An antibody at this site had to satisfy two kinds of chemistry at once: helices bearing arginines and other polar groups, and nearby loops offering small hydrophobic side chains and exposed backbone. The target was a TilS substrate binding domain protein from Pseudomonadota, possibly just one domain of it.

Target sequence: MALGLPPRIDGLQALSRPRQANALRHWLRQVHGTSASKAQLDELLDQLADCTTRGHHLHLKIGRGFVRRQGDTLEWHAA

Starting antibody Fv: VH: EVQLVESGGGLVQPGGSLRLSCAASGFTFSFYLMHWVRQAPGKGLEWVASIDPDDGDTYYADSVKGRFTISADTSKNTAYLQMNSLRAEDTAVYYCAREDFLLGGALDYWGQGTLVTVSS VL: DIQMTQSPSSLSASVGDRVTITCRASQSIYFALAWYQQKPGKAPKLLIYSASTLQSGVPSRFSGSRSGTDFTLTISSLQPEDFATYYCQQHFDLTATFGQGTKVEIK

Modelled complex:
Amino acid sequence: MALGLPPRIDGLQALSRPRQANALRHWLRQVHGTSASKAQLDELLDQLADCTTRGHHLHLKIGRGFVRRQGDTLEWHAA
Amino acid sequence: EVQLVESGGGLVQPGGSLRLSCAASGFTFSFYLMHWVRQAPGKGLEWVASIDPDDGDTYYADSVKGRFTISADTSKNTAYLQMNSLRAEDTAVYYCAREDFLLGGALDYWGQGTLVTVSS
Amino acid sequence: DIQMTQSPSSLSASVGDRVTITCRASQSIYFALAWYQQKPGKAPKLLIYSASTLQSGVPSRFSGSRSGTDFTLTISSLQPEDFATYYCQQHFDLTATFGQGTKVEIK
Repeated sequence: MALGLPPRIDGLQALSRPRQANALRHWLRQVHGTSASKAQLDELLDQLADCTTRGHHLHLKIGRGFVRRQGDTLEWHAA
Repeated sequence: EVQLVESGGGLVQPGGSLRLSCAASGFTFSFYLMHWVRQAPGKGLEWVASIDPDDGDTYYADSVKGRFTISADTSKNTAYLQMNSLRAEDTAVYYCAREDFLLGGALDYWGQGTLVTVSS
Repeated sequence: DIQMTQSPSSLSASVGDRVTITCRASQSIYFALAWYQQKPGKAPKLLIYSASTLQSGVPSRFSGSRSGTDFTLTISSLQPEDFATYYCQQHFDLTATFGQGTKVEIK
């Protein structure tokens, strides 16, 4: 139910889009020391909205690395 | 060790102005949203405004929009609430509170408040 | 605009009683609801966030639950230190909204 670290997809999806953006920006900055461009963040939010089933994969360039779906959570990995 | 200390409250006449400060310590200031929440005597809590000190984004309750301005100075770890065109209904204890993104928007630490009295 | 309707406005109970406070959202907020405790002359204290997640250091007699847009705070066995006013707050969007509060008085 809580976001947690790494952040849960269903926790993020249960928030308004502006709050999702805020949470993701802070997660990337605080935990991984990276920042997304506005375009990267908008694409991440769009793809997060599409993660409605286990079959949806998410793999996006974000900052100096990549965000991936790992089961029920998002992970970020440096390039 | 997280501490939030409000200051700047006092007595002011209707139509007047006042600036509140919230000095933060014990955490990295730009990582958290800062909020002002007020409580009129004998009444409940009312959210007033918030700021993300990282990018400067601000949000206001309709009741204060156009009259109050929230700001932050990351070099001083301080949030501010500039209150203009004050009215009697603005009389309240003003709290600052911190929001952690891990809590999805809940307010985990609060200051002890500063009293603003708007009276002729 | 999300309105939070809290009930009852006050209640009286004895030590050891099970106390239930409810909060209803005017629209879906999923599980983005927090509960706060405020004692006289003190700042509010976060008890529960995300409807049912207990904040660190909060006694396990406090619990929260959700059914649709209806949210419940339960104190399983009321203690003398639980005399306070309780507030719900939606944290679904950035314009946070509080319920009007429930004053719990100990008989």

H: and L: mark the antibody's heavy and light chains, and target residues have no prefix. Numbering runs sequentially along each chain. All structures and binding changes came from a prediction model's assessment of each variant's interface, and none was measured.

In the starting model, H:D52 and H:D55 paired with R25, H:D54 with R29, and H:E99 with R19. CDR-H3 lay against L5 and the helix around H26, while CDR-L3 followed the stretch from A14 to R19. Each step mutated the current lead, initially this design, and was compared with it.

## Step 1: H:L33Y + L:T53K

H:L33 in CDR-H1 rested against N22 and H26, while L:T53 in CDR-L2 only grazed M1 and A2. The variant was predicted to bind much more weakly and was dropped. It could not be placed reliably on the target. Tyrosine may have crowded the helix, or lysine may have suited this arginine-rich protein poorly.

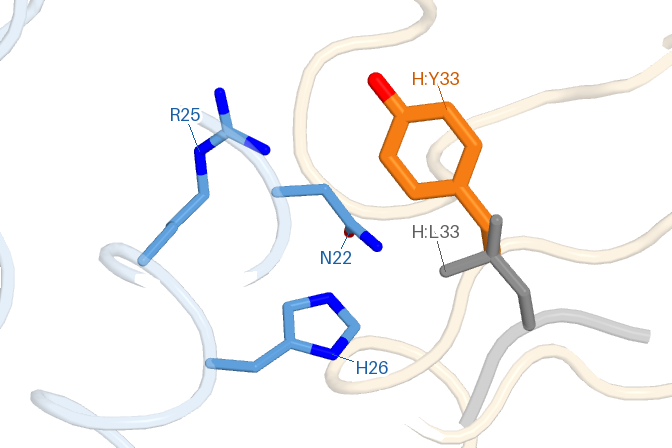
H:L33Y near N22, R25 and H26, with the old side chain gray, the new one orange and target residues blue. Dashes in these pictures mark polar contacts in a single prediction; a bond that most other predictions lack is treated as absent in the text.

## Step 2: H:L33Y + L:H91K

The same tyrosine was paired with a lysine in CDR-L3, where L:H91 made a backbone hydrogen bond with R19. Computed binding fell steeply, again leaving the binding geometry uncertain. Suspicion fell on the shared H:L33Y, but it was never tested alone, and a positive charge near R19 could also have been costly.

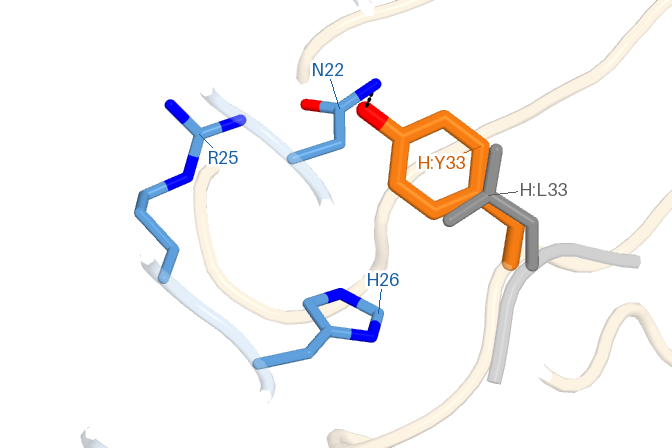
H:L33Y beside target residues N22, R25 and H26.

## Step 3: H:F31W + H:D52L

H:F31 contacted Q30 and made a backbone hydrogen bond with it. H:D52 in CDR-H2 hydrogen-bonded to N22 and H26, besides pairing with R25. The mutations were predicted to destabilize the complex and were not kept.

Tryptophan lay against H26 and Q30, with backbone hydrogen bonds now involving N22 and H26. Leucine merely touched N22, and H:F101 lost W27 and Q30. Removing a carboxylate from such polar surroundings was a plausible cost, though the larger ring may have contributed.

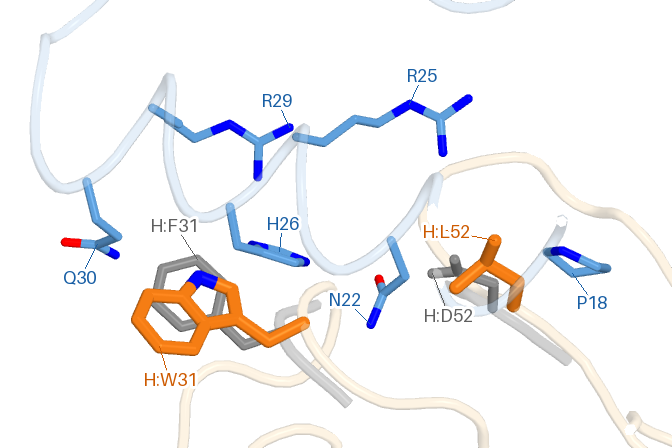
H:F31W + H:D52L near N22, R25, H26 and Q30, with the old binder overlaid on the new pose.

## Step 4: L:Y49W + L:F92Y

Framework residue L:Y49 scarcely reached A2. L:F92 in CDR-L3 covered A14, L15 and S16 and formed backbone hydrogen bonds with S16. Computed binding was essentially unchanged, so the lead stayed. Tyrosine preserved the phenylalanine's contacts and tryptophan settled against A2, but H:D52 lost its hydrogen bond to N22. Small gains and losses may have cancelled.

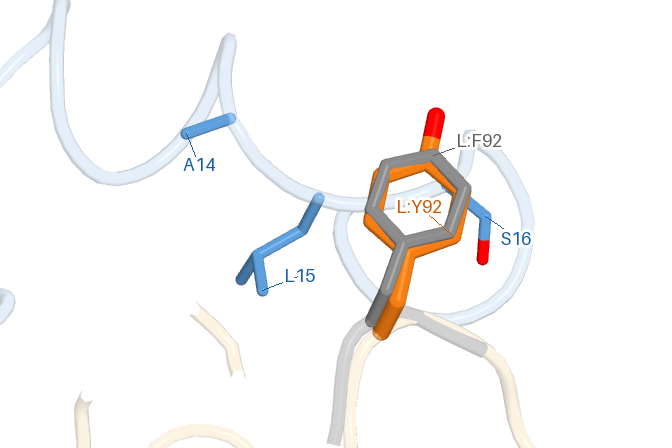
L:F92Y alongside A14, L15 and S16.

## Step 5: H:L102Y + L:D93A

H:L102 in CDR-H3 sat against G4 and L5, and L:D93 made a backbone hydrogen bond with R19. Predicted binding was far weaker, and the pair was discarded. No dependable pose emerged. Tyrosine might have fitted the loop badly, while alanine removed a negative charge near an arginine.

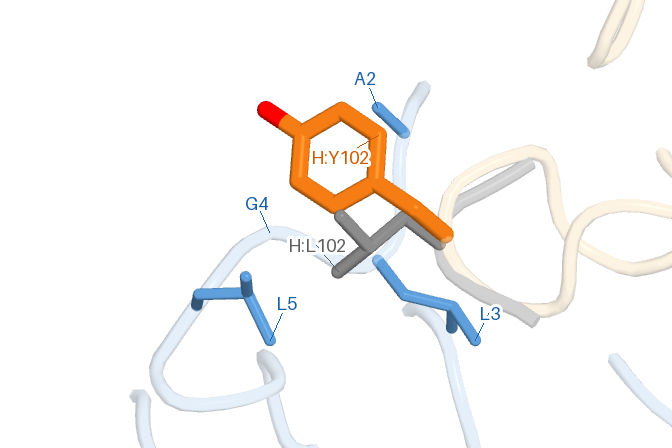
H:L102Y beside the target loop from A2 to L5.

## Step 6: H:F101W + H:G104L

Both mutations enlarged CDR-H3 residues. H:F101 contacted L5, A23, H26, W27 and Q30, whereas H:G104 only brushed L15 and R19. This variant was predicted to bind more tightly and became the current lead.

Tryptophan kept the helix contacts, exchanged L5 for L3 and hydrogen-bonded to Q30. Leucine reached L3 and L15. H:L102 also gained a backbone hydrogen bond with L3 and H:D54 met H26, although H:L33 lost N22. Fuller hydrophobic burial and the indole's ability to donate a hydrogen bond probably helped, but neither mutation was isolated.

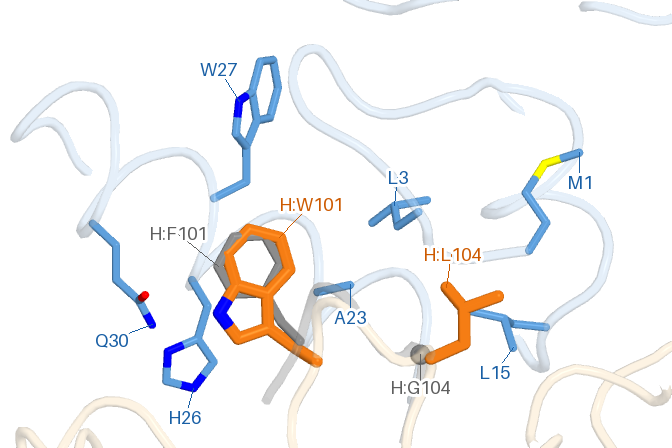
H:F101W + H:G104L among L3, L15, A23, H26, W27 and Q30.

## Step 7: H:S30T + L:F92Y

H:S30 in CDR-H1 had only glancing contact with H26, and L:F92 still covered A14 through S16. Computed binding went up, and both mutations entered the lead. Threonine remained marginal, and tyrosine reproduced the old interactions, so their contacts did not explain the gain. With L:F92Y also part of the neutral step 4, the credit remained unassigned.

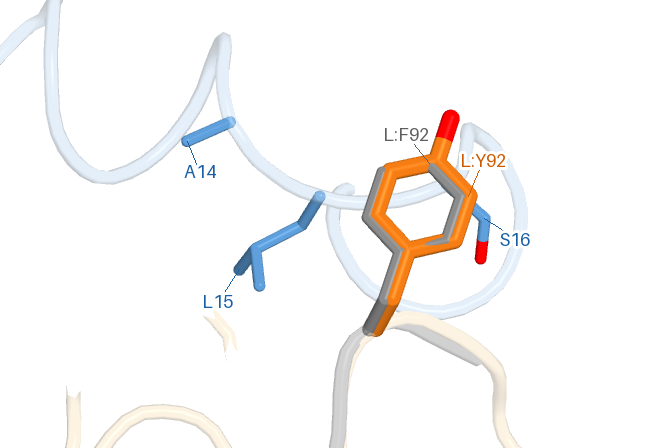
L:F92Y against the A14, L15 and S16 segment.

## Step 8: H:W101E + L:Y30L

H:W101 bridged L3 and the helix from A23 to Q30, while L:Y30 in CDR-L1 touched A14. The pair was predicted to destabilize the complex severely, and the lead stood. The model found no trustworthy arrangement. Putting a charge in place of a large ring among hydrophobic neighbors was the likelier problem, though the leucine's effect was unknown.

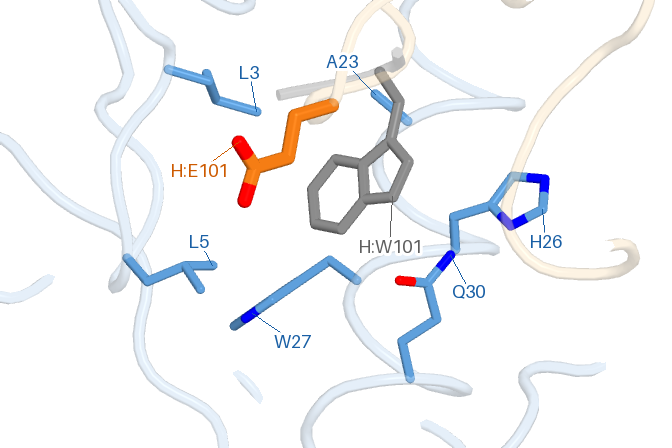
H:W101E near L3, A23, H26, W27 and Q30, with the variant superimposed on the earlier design's pose.

## Step 9: H:G105W + L:D93N

H:G105 in CDR-H3 lay just within reach of R19. L:D93 now hydrogen-bonded to S16 in addition to its backbone bond with R19. A large drop in computed binding ruled the variant out.

Tryptophan contacted L15, but H:L104 no longer did. Asparagine kept only the R19 bond, L:Y49 lost A2, and L:T53 lost a hydrogen bond to the M1 backbone. The bulky ring may have displaced its neighbors, with the missing charge a possible further cost.

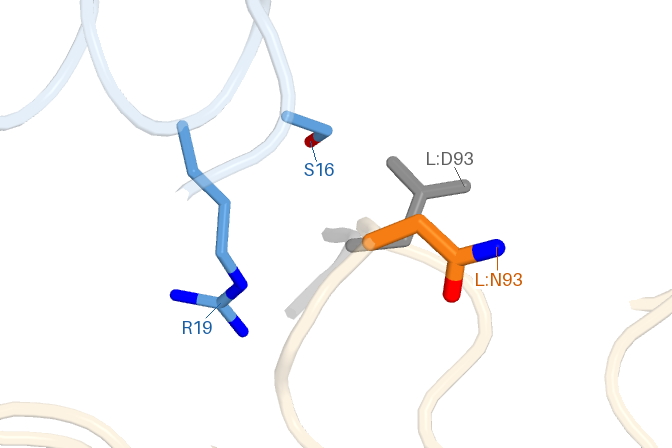
L:D93N next to S16 and R19.

## Step 10: L:Y30F + L:Y92P

Both tyrosines touched A14, and L:Y92 also covered L15 and S16. The variant was predicted to bind far more weakly and was set aside. Phenylalanine retained A14. Proline kept the backbone bonds with S16 but lost the ring's packing. L:F31 also lost A14 and L:D93 lost S16, although H:L33 regained N22. Uncovering this loop probably hurt, but L:Y30F could have shared the blame.

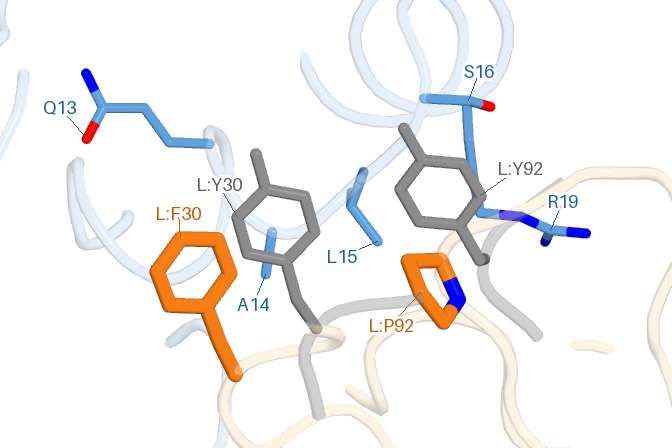
L:Y92P + L:Y30F near Q13 through S16 and R19.

## Step 11: H:G105Q

This time the glycine at the fringe of R19 was changed alone. Computed binding went down sharply, so glycine stayed. Glutamine found no consistent target partner, while H:F31 lost its backbone bond with Q30 and L:Y49 lost A2. Together with step 9, these scattered losses suggested that CDR-H3 needed glycine's small size or backbone freedom here.

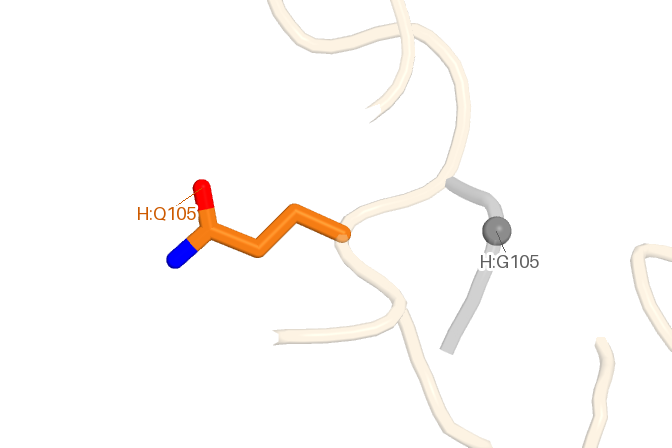
H:G105Q with the old binder overlaid on the new pose and no target residue close enough to draw.

## Step 12: H:L102W

H:L102 contacted L5 and shared a backbone-to-backbone hydrogen bond with L3. Tryptophan was predicted to destabilize the complex greatly and was rejected. It touched G4 and L5, but the L3 bond disappeared, as did the bond from L:D93 to S16. A large ring may have pushed the backbones out of alignment, and poor aromatic fit would also agree with step 5.

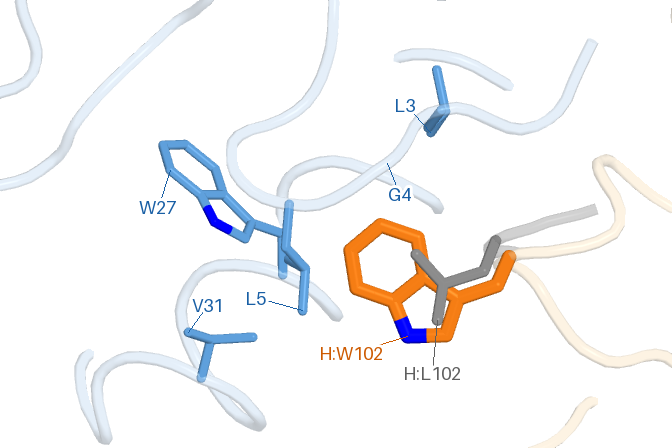
H:L102W among L3, G4, L5, W27 and V31.

## Step 13: L:Y30F + L:H91Y

L:Y30 leaned on A14, and L:H91 made its backbone bond with R19. The predicted result was much weaker binding, leaving the lead unchanged. Both interactions survived, so the contacts offered no explanation. Each mutation had an unfavorable precedent at its position, but always with a second mutation present.

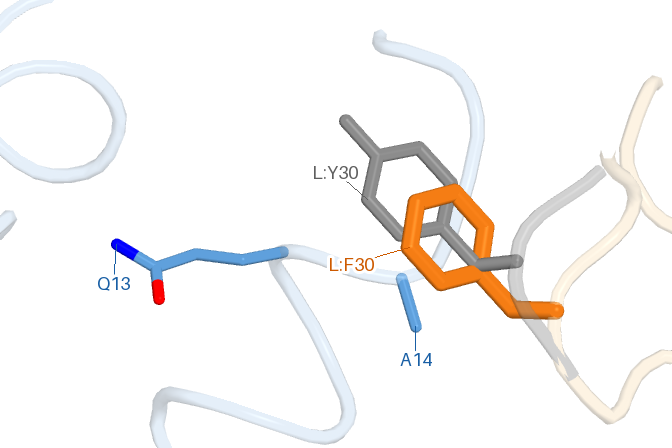
L:Y30F beside Q13 and A14.

## Step 14: L:Y30N

The tyrosine against A14 was replaced with a smaller polar residue. The mutation was predicted to stabilize the complex, and it joined the lead. Asparagine still touched A14, and H:L104 gained contact with G11. The ring was evidently dispensable, and a compact amide may have let the surfaces settle closer. Leucine and phenylalanine, tried only in pairs, gave no clean comparison.

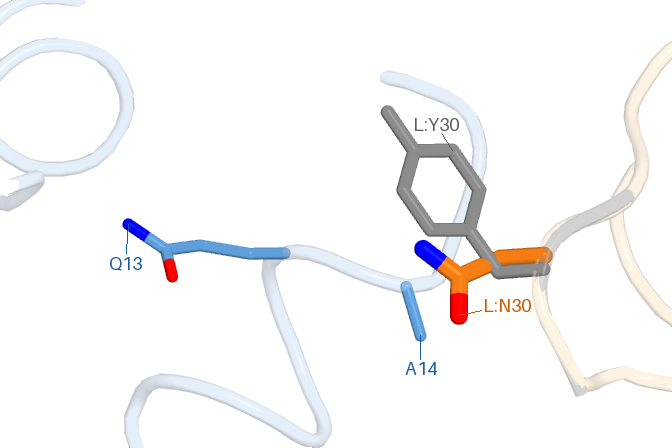
L:Y30N beside Q13 and A14.

## Step 15: H:F31Y + H:L102S

H:F31 engaged Q30 through packing and a backbone bond, while H:L102 held L3 and L5. Computed binding dropped a long way, and neither mutation was kept.

Tyrosine preserved the Q30 interactions, but serine lost both of leucine's and only skimmed A2 and L3. L:T53 also lost its packing against M1. New R25 contacts from H:D54 and H:D55 did not compensate. Serine was the likelier cause, suggesting that this position needed leucine's intermediate size and hydrophobicity.

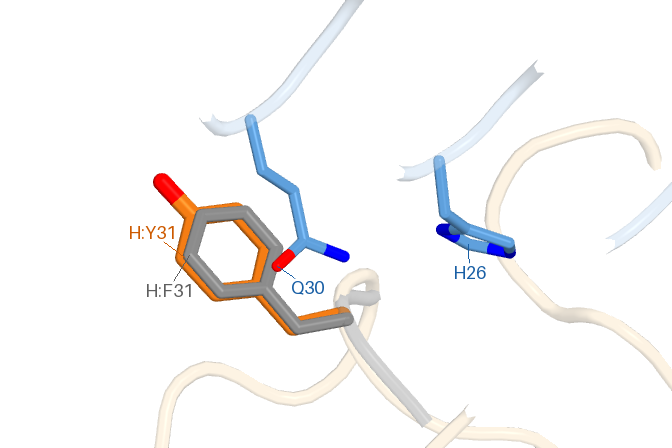
H:F31Y near H26 and Q30.

## What this target wants

The best design was the lead from step 14, carrying H:S30T + H:F101W + H:G104L + L:Y30N + L:F92Y. It had a confidently modelled interface and was predicted to bind much more tightly than the starting antibody.

Final sequence: VH: EVQLVESGGGLVQPGGSLRLSCAASGFTFTFYLMHWVRQAPGKGLEWVASIDPDDGDTYYADSVKGRFTISADTSKNTAYLQMNSLRAEDTAVYYCAREDWLLLGALDYWGQGTLVTVSS VL: DIQMTQSPSSLSASVGDRVTITCRASQSINFALAWYQQKPGKAPKLLIYSASTLQSGVPSRFSGSRSGTDFTLTISSLQPEDFATYYCQQHYDLTATFGQGTKVEIK

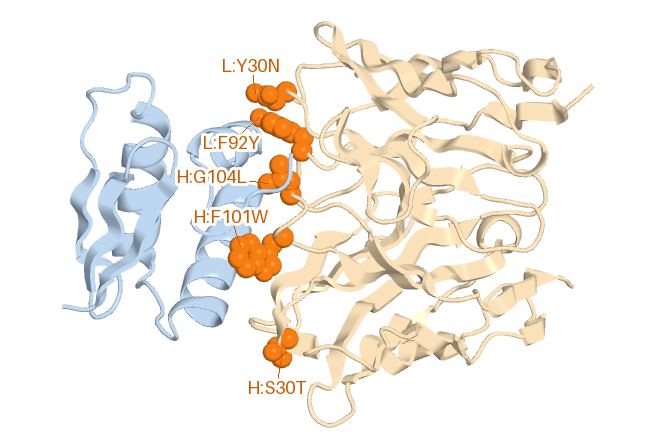
The whole final complex, with the target pale blue, the binder pale orange and side chains that differ from the start as orange spheres.

The predictions favored a closely fitted hydrophobic CDR-H3: a large aromatic at H:101 against L3 and the helix from A23 to Q30, leucine at H:102 against L5, leucine at H:104 against L3, G11 and L15, and glycine at H:105. Along the A14 to S16 stretch, they favored an aromatic at L:92 and asparagine over tyrosine at L:30.

Around this core, the best model retained H:D54, H:D55 and H:E99 opposite R29, R25 and R19, with H:D52 hydrogen-bonding to N22 and H26, and L:D93 to S16 and R19.

The clearest changes to avoid were glutamine at H:105 and tryptophan at H:102, each unfavorable alone. Paired mutations also cautioned against tyrosine at H:33, charge at H:101, proline at L:92, replacing L:H91, and removing the carboxylates of H:D52 or L:D93. Overall, the predictions favored added bulk only where existing backbone hydrogen bonds and neighboring contacts could largely survive it.